# A nanobody against flavin reductase, substitution by substitution

The starting design is a nanobody whose three binding loops, CDR1, CDR2 and CDR3, lie mainly against helices of its target, flavin reductase. All structures and binding effects described here come from computation, not measurement.

Target sequence: MTTHGPVLPMWSCGGCGGPWPCATRRHELRAEFAGTPVSLALYMGSYLVWAAEDLTWVPAGLLHRRFLGWVR

Starting nanobody: QVQLQESGGGLVQAGDSLRLSCTTSGSSLRYAEYGWFRQAPGEEREFGASIDILGRTDYADSVKGRFTISRDNAKNTVYLQMNSLKAEDTAVYYCAASAGLARYNEDDYDYWGQGTQVTVSS

Structure prediction before any mutation:
Amino acid sequence: MTTHGPVLPMWSCGGCGGPWPCATRRHELRAEFAGTPVSLALYMGSYLVWAAEDLTWVPAGLLHRRFLGWVR
Amino acid sequence: QVQLQESGGGLVQAGDSLRLSCTTSGSSLRYAEYGWFRQAPGEEREFGASIDILGRTDYADSVKGRFTISRDNAKNTVYLQMNSLKAEDTAVYYCAASAGLARYNEDDYDYWGQGTQVTVSS
């Protein structure tokens, strides 16, 4: 189990227990994609599509903010 | 429950090709990031190839140009096409998966298969 990876199908963080992506994973992803915000948006967009398969009751706007709202 | 199962290993001659498959049970890892690692007798497990959720790939220098990782998300399967095999490629090959950042570092992979033996004779 990764320290701050998502726990499926509920998409909580395995490390901190809150909604994934947690603050720690967001920091790690910003570092990985430093200088390439469009690439980070595409990466997180792919995770949004995946999460939407599990979180079918969550409105799309809320999922969008959760997965992409912290990406500049 | 997530399980990974490798297949396609065996005994081949140097210069031959072989394709390994890794099938994931359970749809929860359909879009995961995957890696192939290998371990020769008496050596530490080493990175071979990885593929992320966008389909971006990375390869160890020792296999670059000869091995190709690919994925078929509809079949929950990841492949390793191994061309121009050498005796040095003899190893147990492991498939690994992560639902997050994972590339060449085996510690970032949460799910592992049991391995499949590839033996390359000269």
């Amino acid at each position: 189990m990764t320290t701050h990876g998502p726990v499926l199908p509920m998409w909580s963080c395995g490390g901190c227990g809150g909604p994934w992506p947690c603050a720690t994973r967001r920091h790690e992803l910003r570092a990985e994609f430093a200088g390439t915000p469009v690439s980070l948006a595409l990466y997180m967009g792919s995770y949004l599509v995946w999460a939407a398969e599990d979180l079918t009751w969550v409105p799309a706007g809320l999922l969008h903010r959760r997965f992409l709202g912290w990406v500049r | 429950q997530v399980q990974l199962q490798e297949s396609g290993g065996g005994l081949v001659q140097a210069g031959d090709s072989l394709r390994l498959s890794c099938t994931t049970s359970g749809s929860s890892l359909r879009y995961a990031e995957y890696g192939w690692f290998r371990q020769a007798p008496g050596e530490e497990r080493e990175f071979g190839a990885s593929i992320d959720i966008l389909g971006r790939t990375d390869y160890a220098d020792s296999v670059k140009g000869r091995f190709t990782i690919s994925r078929d998300n509809a079949k929950n399967t990841v492949y390793l096409q191994m061309n121009s095999l050498k005796a040095e490629d003899t190893a147990v090959y492991y498939c690994a998966a992560s639902a997050g950042l994972a590339r060449y570092n085996e510690d970032d992979y949460d799910y592992w298969g049991q391995g499949t033996q590839v033996t390359v004779s000269s």

Residues are numbered sequentially along each chain, not by an antibody scheme. The binder's CDR1 meets target Trp50 and Glu53, and its Glu33 hydrogen-bonds to target Tyr43 and Tyr47. CDR2 lies along the same helix and also reaches target Phe33, while CDR3 touches Pro6, Glu28, Leu29, Glu32 and Tyr47. Each round modifies the template, the best design so far, and is compared with it.

## Round 1: Y31P

The Y31P variant is predicted to be a worse binder than the template. In CDR1, Tyr31 rests against target Trp50 and Glu53 and hydrogen-bonds to the latter. Proline restricts the backbone and may distort the loop, though the variant cannot be placed reliably enough to tell.

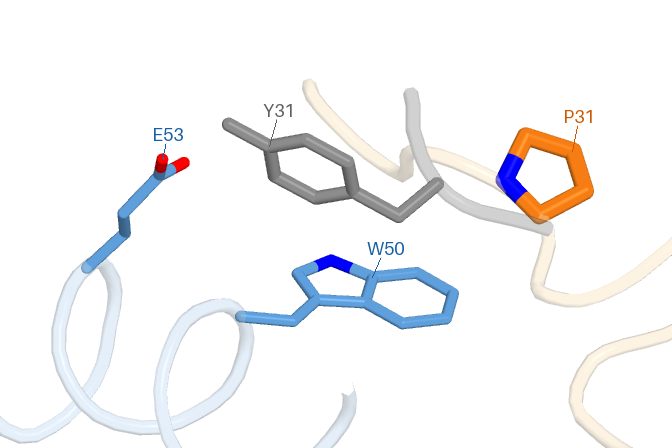
Y31P overlaid on the template's pose near target Trp50 and Glu53, with the old side chain gray, the new one orange and target residues blue. The close-ups each come from a single predicted structure, whose polar contacts are dashed; a bond that most other predictions lack is treated as absent in the text.

## Round 2: D110Y

In the model, D110Y behaves as a compromised binder. Asp110 in CDR3 only grazes target Thr2, and the tyrosine variant has no dependable pose. So faint a contact does not explain the loss.

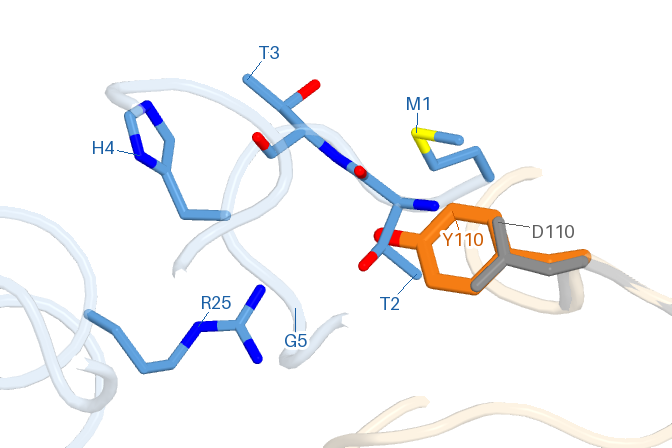
D110Y overlaid on the template's pose, with target Met1 through Gly5 and Arg25.

## Round 3: I53H

With I53H, predicted affinity worsens. Ile53 in CDR2 nestles among target Tyr43, Ser46, Tyr47 and Trp50. The histidine variant's placement is uncertain, but a flat, polar ring probably suits this largely aromatic surface less than a branched hydrocarbon does.

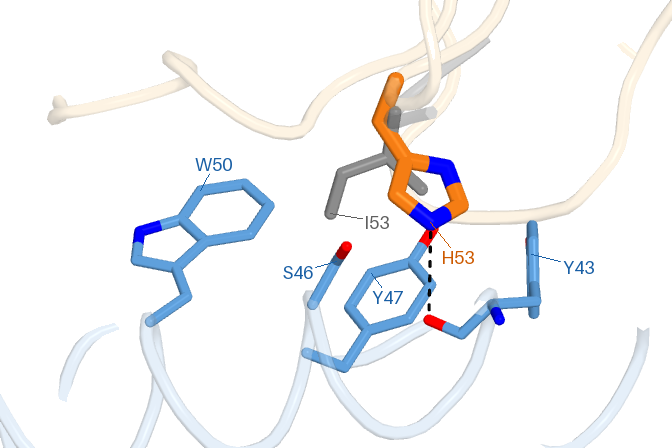
I53H with target Tyr43, Ser46, Tyr47 and Trp50.

## Round 4: L101F/D110Y

Adding L101F/D110Y is expected to weaken binding. Leu101 in CDR3 lies against target Glu28 and Leu29, and the variant yields no trustworthy pose. Because D110Y is unfavorable alone, phenylalanine's own effect remains unknown.

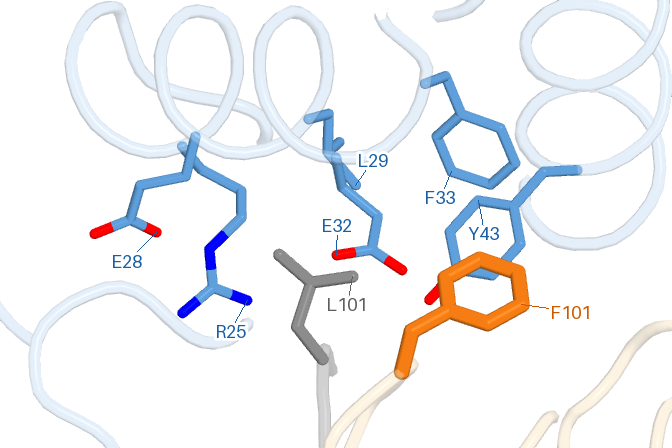
L101F overlaid on the template's pose, with target Arg25, Glu28, Leu29, Glu32, Phe33 and Tyr43.

## Round 5: A32G/L54V

The A32G/L54V variant is predicted to gain affinity. In CDR1, Gly32 brushes target Trp50 as alanine does. In CDR2, Val54 keeps leucine's contact with target Tyr43 but gives up Leu42, while binder Asp52 now meets Tyr43 too. Smaller side chains may let the loops settle differently, but neither substitution can be credited alone. Both enter the template.

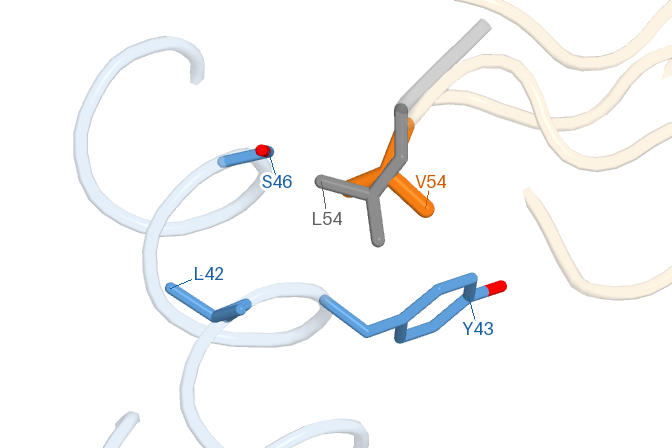
L54V with target Leu42, Tyr43 and Ser46.

## Round 6: E33D

Compared with the template, E33D is predicted to reduce affinity. Binder Glu33 hydrogen-bonds to target Tyr43 and Tyr47. Aspartate keeps the charge but is one carbon shorter, so it may not reach both hydroxyls, although no firm pose confirms this.

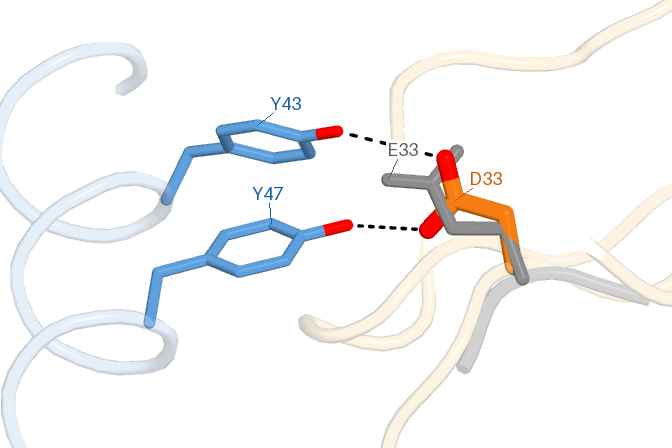
E33D with target Tyr43 and Tyr47.

## Round 7: Y31N

The Y31N variant is modelled as about as good a binder as the template. Binder Asn31 still touches target Trp50 but loses tyrosine's contacts with Glu53, suggesting that this hydrogen bond contributes little. The template keeps Tyr31.

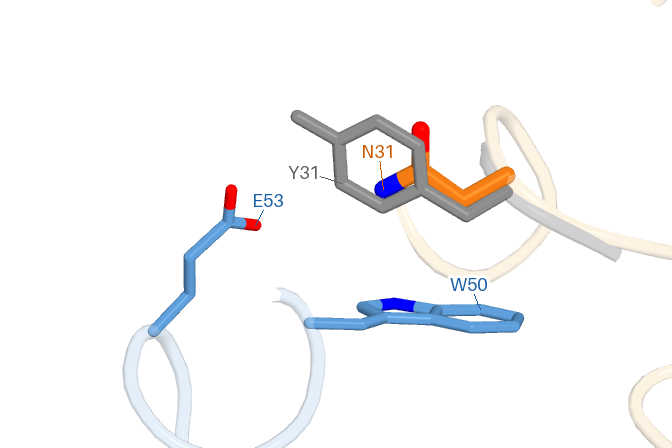
Y31N with target Trp50 and Glu53.

## Round 8: Y31W

Y31W behaves computationally as roughly the template's equal. Binder Trp31 likewise keeps target Trp50 and lets go of Glu53. Its larger ring brings no evident advantage and is not adopted.

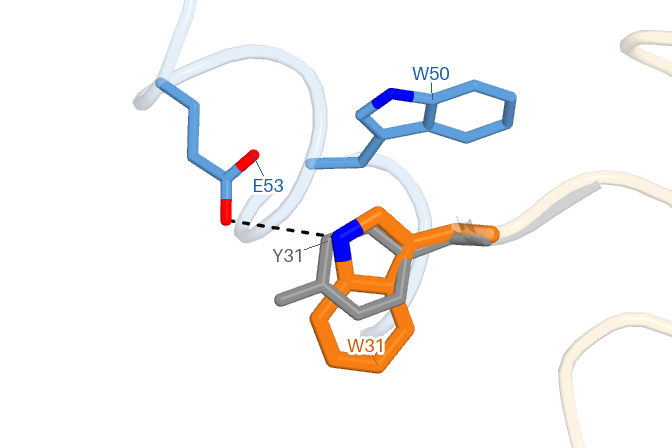
Y31W with target Trp50 and Glu53.

## Round 9: Y31I

For Y31I, computed affinity drops. No convincing pose replaces binder Tyr31's contacts with target Trp50 and Glu53. Since asparagine and tryptophan are tolerated, size seems an unlikely cause. Isoleucine branches next to the backbone and, like proline, may restrict the loop's shape.

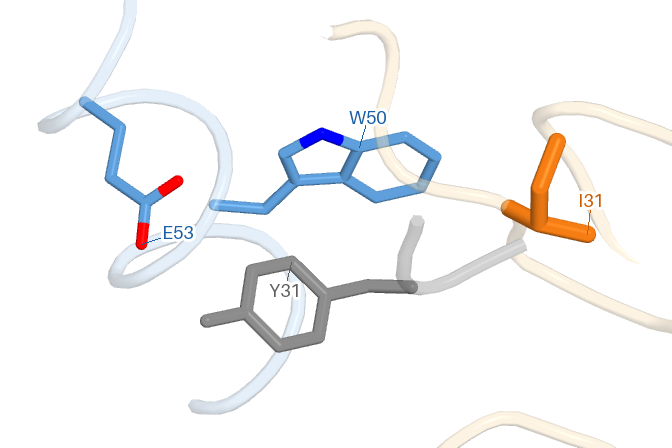
Y31I overlaid on the template's pose, with target Trp50 and Glu53.

## Round 10: D52E

Introducing D52E should, by prediction, make binding much weaker. Asp52 in CDR2 sits against target Tyr43, whereas the glutamate variant cannot be positioned with confidence. The charge is unchanged, which points to length as the problem.

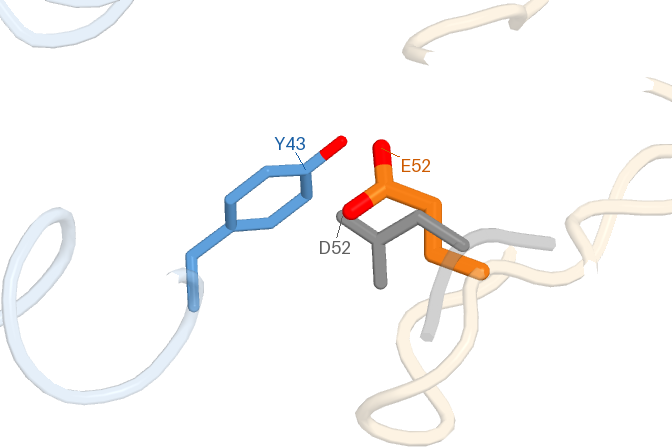
D52E with target Tyr43.

## Round 11: A102P

The A102P variant is expected to gain affinity. Ala102 in CDR3 has no consistent target contact, but proline leans against target Arg25, and binder Gly100 gains backbone hydrogen bonds to Arg25 and Tyr47. Meanwhile, binder Glu33 shifts its packing from target Tyr43 to Tyr47, and Tyr31 releases target Glu53. Proline's rigidity plausibly holds CDR3 in a shape suited to the new bonds, and it joins the template.

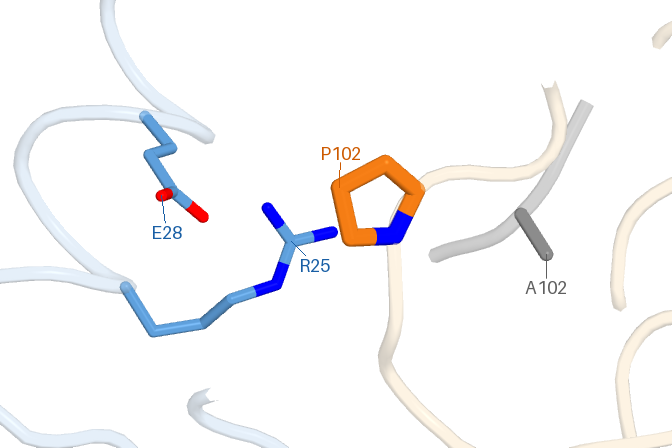
A102P with target Arg25 and Glu28.

## Round 12: V54I

Relative to the template, V54I is predicted to enhance affinity. Binder Val54 by now only skims target Leu42, Tyr43 and Ser46, whereas isoleucine makes solid contact with Ser39, Leu42 and Tyr43. Its extra carbon appears to fill a gap along the helix. Ile54 is carried forward.

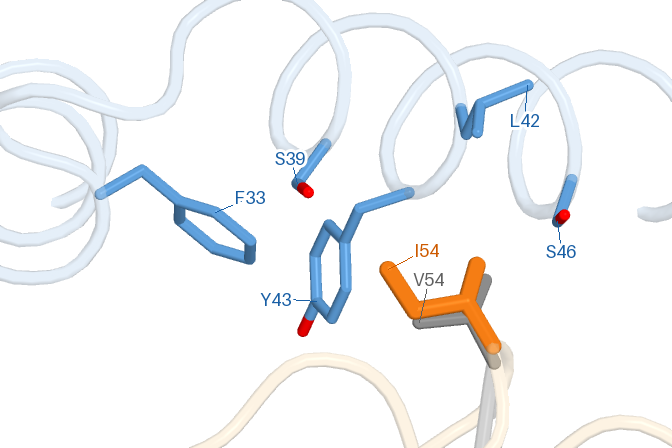
V54I with target Phe33, Ser39, Leu42, Tyr43 and Ser46.

## Round 13: D52Y

The D52Y variant is predicted to be a far worse binder. Binder Asp52 touches target Tyr43 only lightly in this template, and the tyrosine variant has no reliable placement. Together with D52E, this suggests that the position has little room or that aspartate supports CDR2's shape.

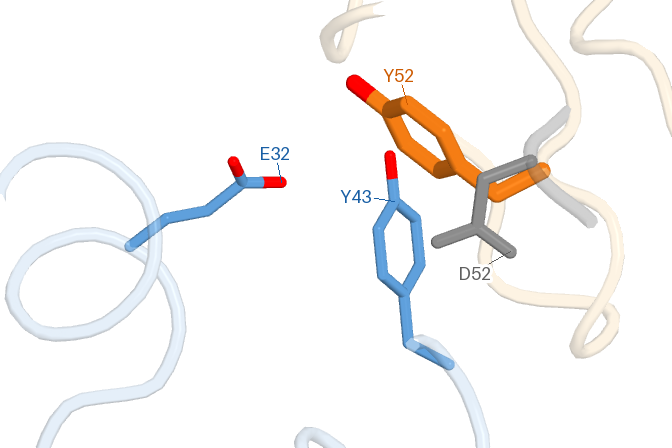
D52Y overlaid on the template's pose, with target Glu32 and Tyr43.

## Round 14: G32S

G32S is modelled as a poorer binder. Binder Gly32 lightly touches target Tyr47 and Trp50, and serine retains only the latter. These faint contacts explain little, though the loop may benefit from glycine's backbone freedom.

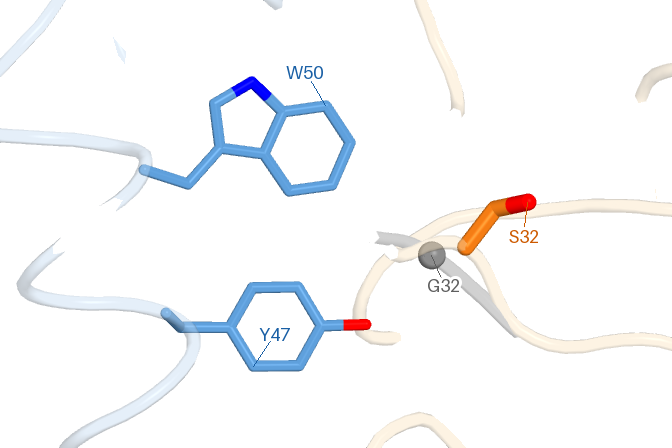
G32S with target Tyr47 and Trp50.

## Round 15: A99I

With A99I, predicted affinity improves greatly. In this template, Ala99 of CDR3 contacts only target Trp50, while isoleucine reaches Pro6, Leu8, Tyr47 and Trp50. Binder Ile53 also regains contact with Trp50. Filling the hydrophobic space between the target's N-terminal loop and helix apparently outweighs a lost salt bridge between binder Arg56 and target Glu32. Ile99 enters the template.

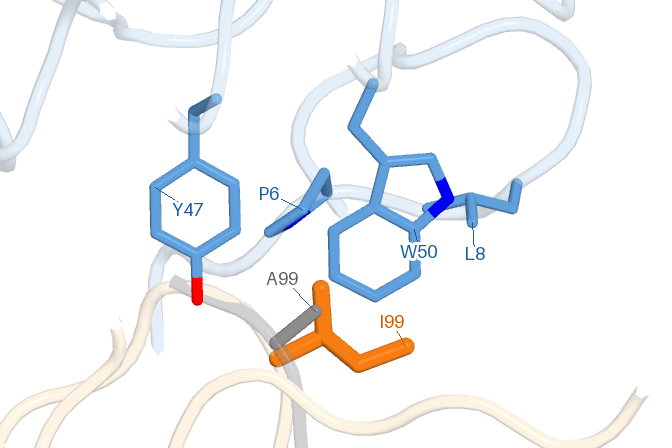
A99I with target Pro6, Leu8, Tyr47 and Trp50.

## Round 16: R30Y

Adding R30Y is expected to make binding far weaker. Arg30 in CDR1 lies against target Trp50 and forms a salt bridge with Glu53. Tyrosine has no positive charge to offer and scarcely reaches Trp50, which probably explains much of the loss.

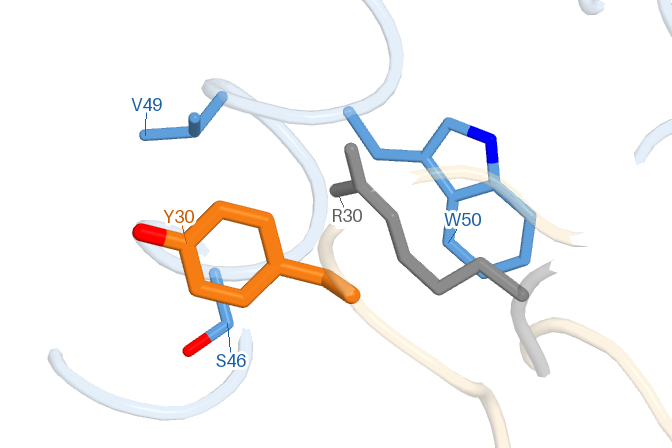
R30Y, with the previous binder overlaid on the new pose, near target Ser46, Val49 and Trp50.

## Round 17: G100F/P102L

The G100F/P102L variant is predicted to lose a great deal of affinity. In the template, binder Gly100 hydrogen-bonds through its backbone to target Arg25 and Tyr47, and Pro102 rests on Arg25. The variant has no credible pose. Added bulk or altered backbone geometry could disrupt CDR3, but the two substitutions cannot be separated.

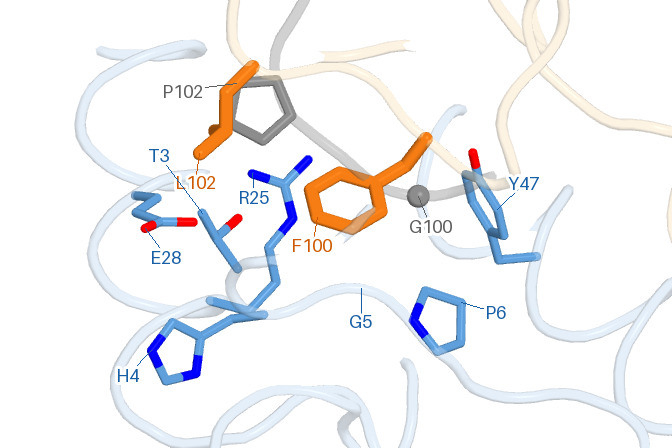
G100F/P102L with target Thr3 through Pro6, Arg25, Glu28 and Tyr47.

## Round 18: Y31W

Against the current template, Y31W is predicted to roughly preserve affinity. Tyrosine and tryptophan at binder position 31 both only graze target Trp50. The salt bridge from binder Arg56 to target Glu32 returns without clear benefit, so Tyr31 stays.

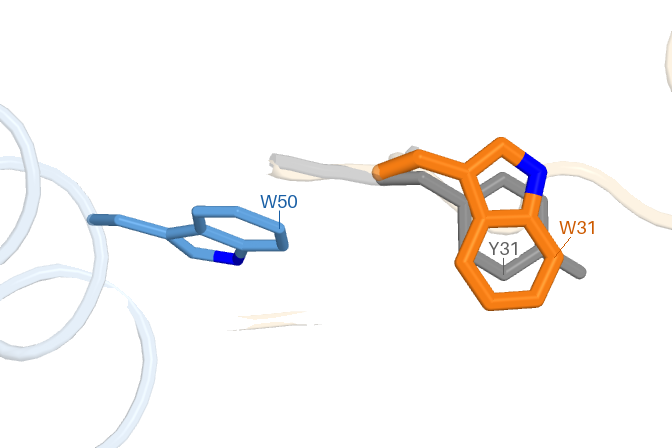
Y31W with target Trp50.

## Round 19: R30G

The R30G variant is computed to be a worse binder. Glycine loses binder Arg30's contacts with target Trp50 and Glu53, and binder Ile53 also slips off Trp50. Both replacements thus suggest that arginine's reach and charge matter. Tyrosine's larger penalty may reflect a poorly fitting ring.

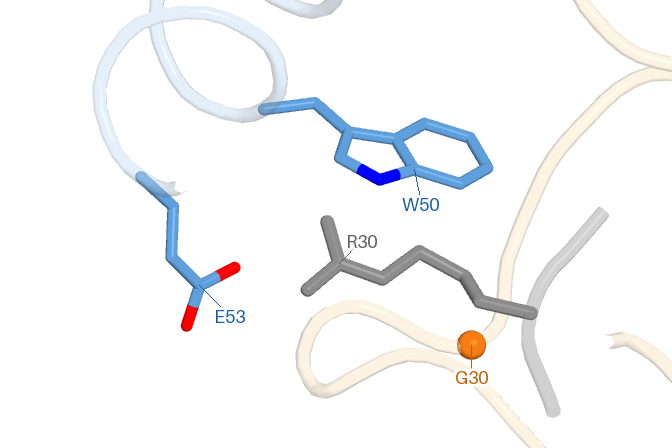
R30G with target Trp50 and Glu53.

## The final design

The best design emerges in round 15 and differs from the start by A32G/L54I/A99I/A102P. It has a confidently modelled interface and is predicted to bind far better than the starting nanobody.

Final nanobody: QVQLQESGGGLVQAGDSLRLSCTTSGSSLRYGEYGWFRQAPGEEREFGASIDIIGRTDYADSVKGRFTISRDNAKNTVYLQMNSLKAEDTAVYYCAASIGLPRYNEDDYDYWGQGTQVTVSS

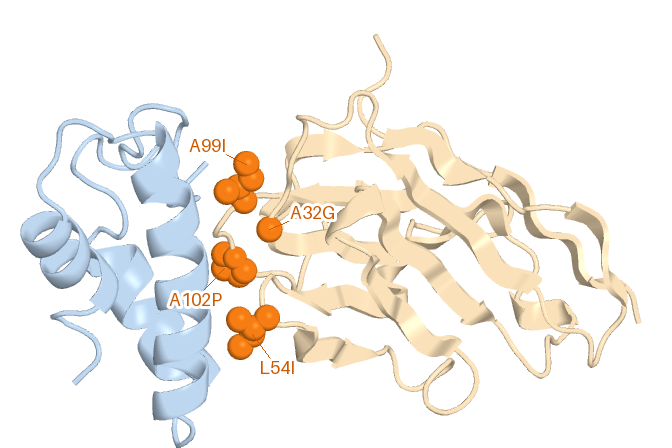
The final complex, with the target pale blue, the binder pale orange and side chains that differ from the start as orange spheres.

## What this target wants from a binder

The predictions favor branched hydrophobic side chains along the target helix carrying Tyr43, Tyr47 and Trp50. Binder Ile53 covers these aromatics, Ile54 extends toward Ser39 and Leu42, and Ile99 links the helix to Pro6 and Leu8.

Polar partners seem to need the right reach: binder Glu33 for the two target tyrosines, and Arg30 for target Trp50 and Glu53. In CDR3, the models favor Pro102 against target Arg25, with Gly100's backbone bonding to Arg25 and Tyr47. At the edges, binder Arg56 meets target Phe33, while Leu101, Tyr104 and Asp107 touch the N-terminal loop and Glu32.

On the binder, the predictions favor keeping Gly32 and Asp52 and leave some freedom at position 31, apart from proline and isoleucine. They argue against shortening Glu33, enlarging Asp52, replacing Arg30 with tyrosine or glycine, placing histidine at 53 or tyrosine at 110, and combining Phe100 with Leu102.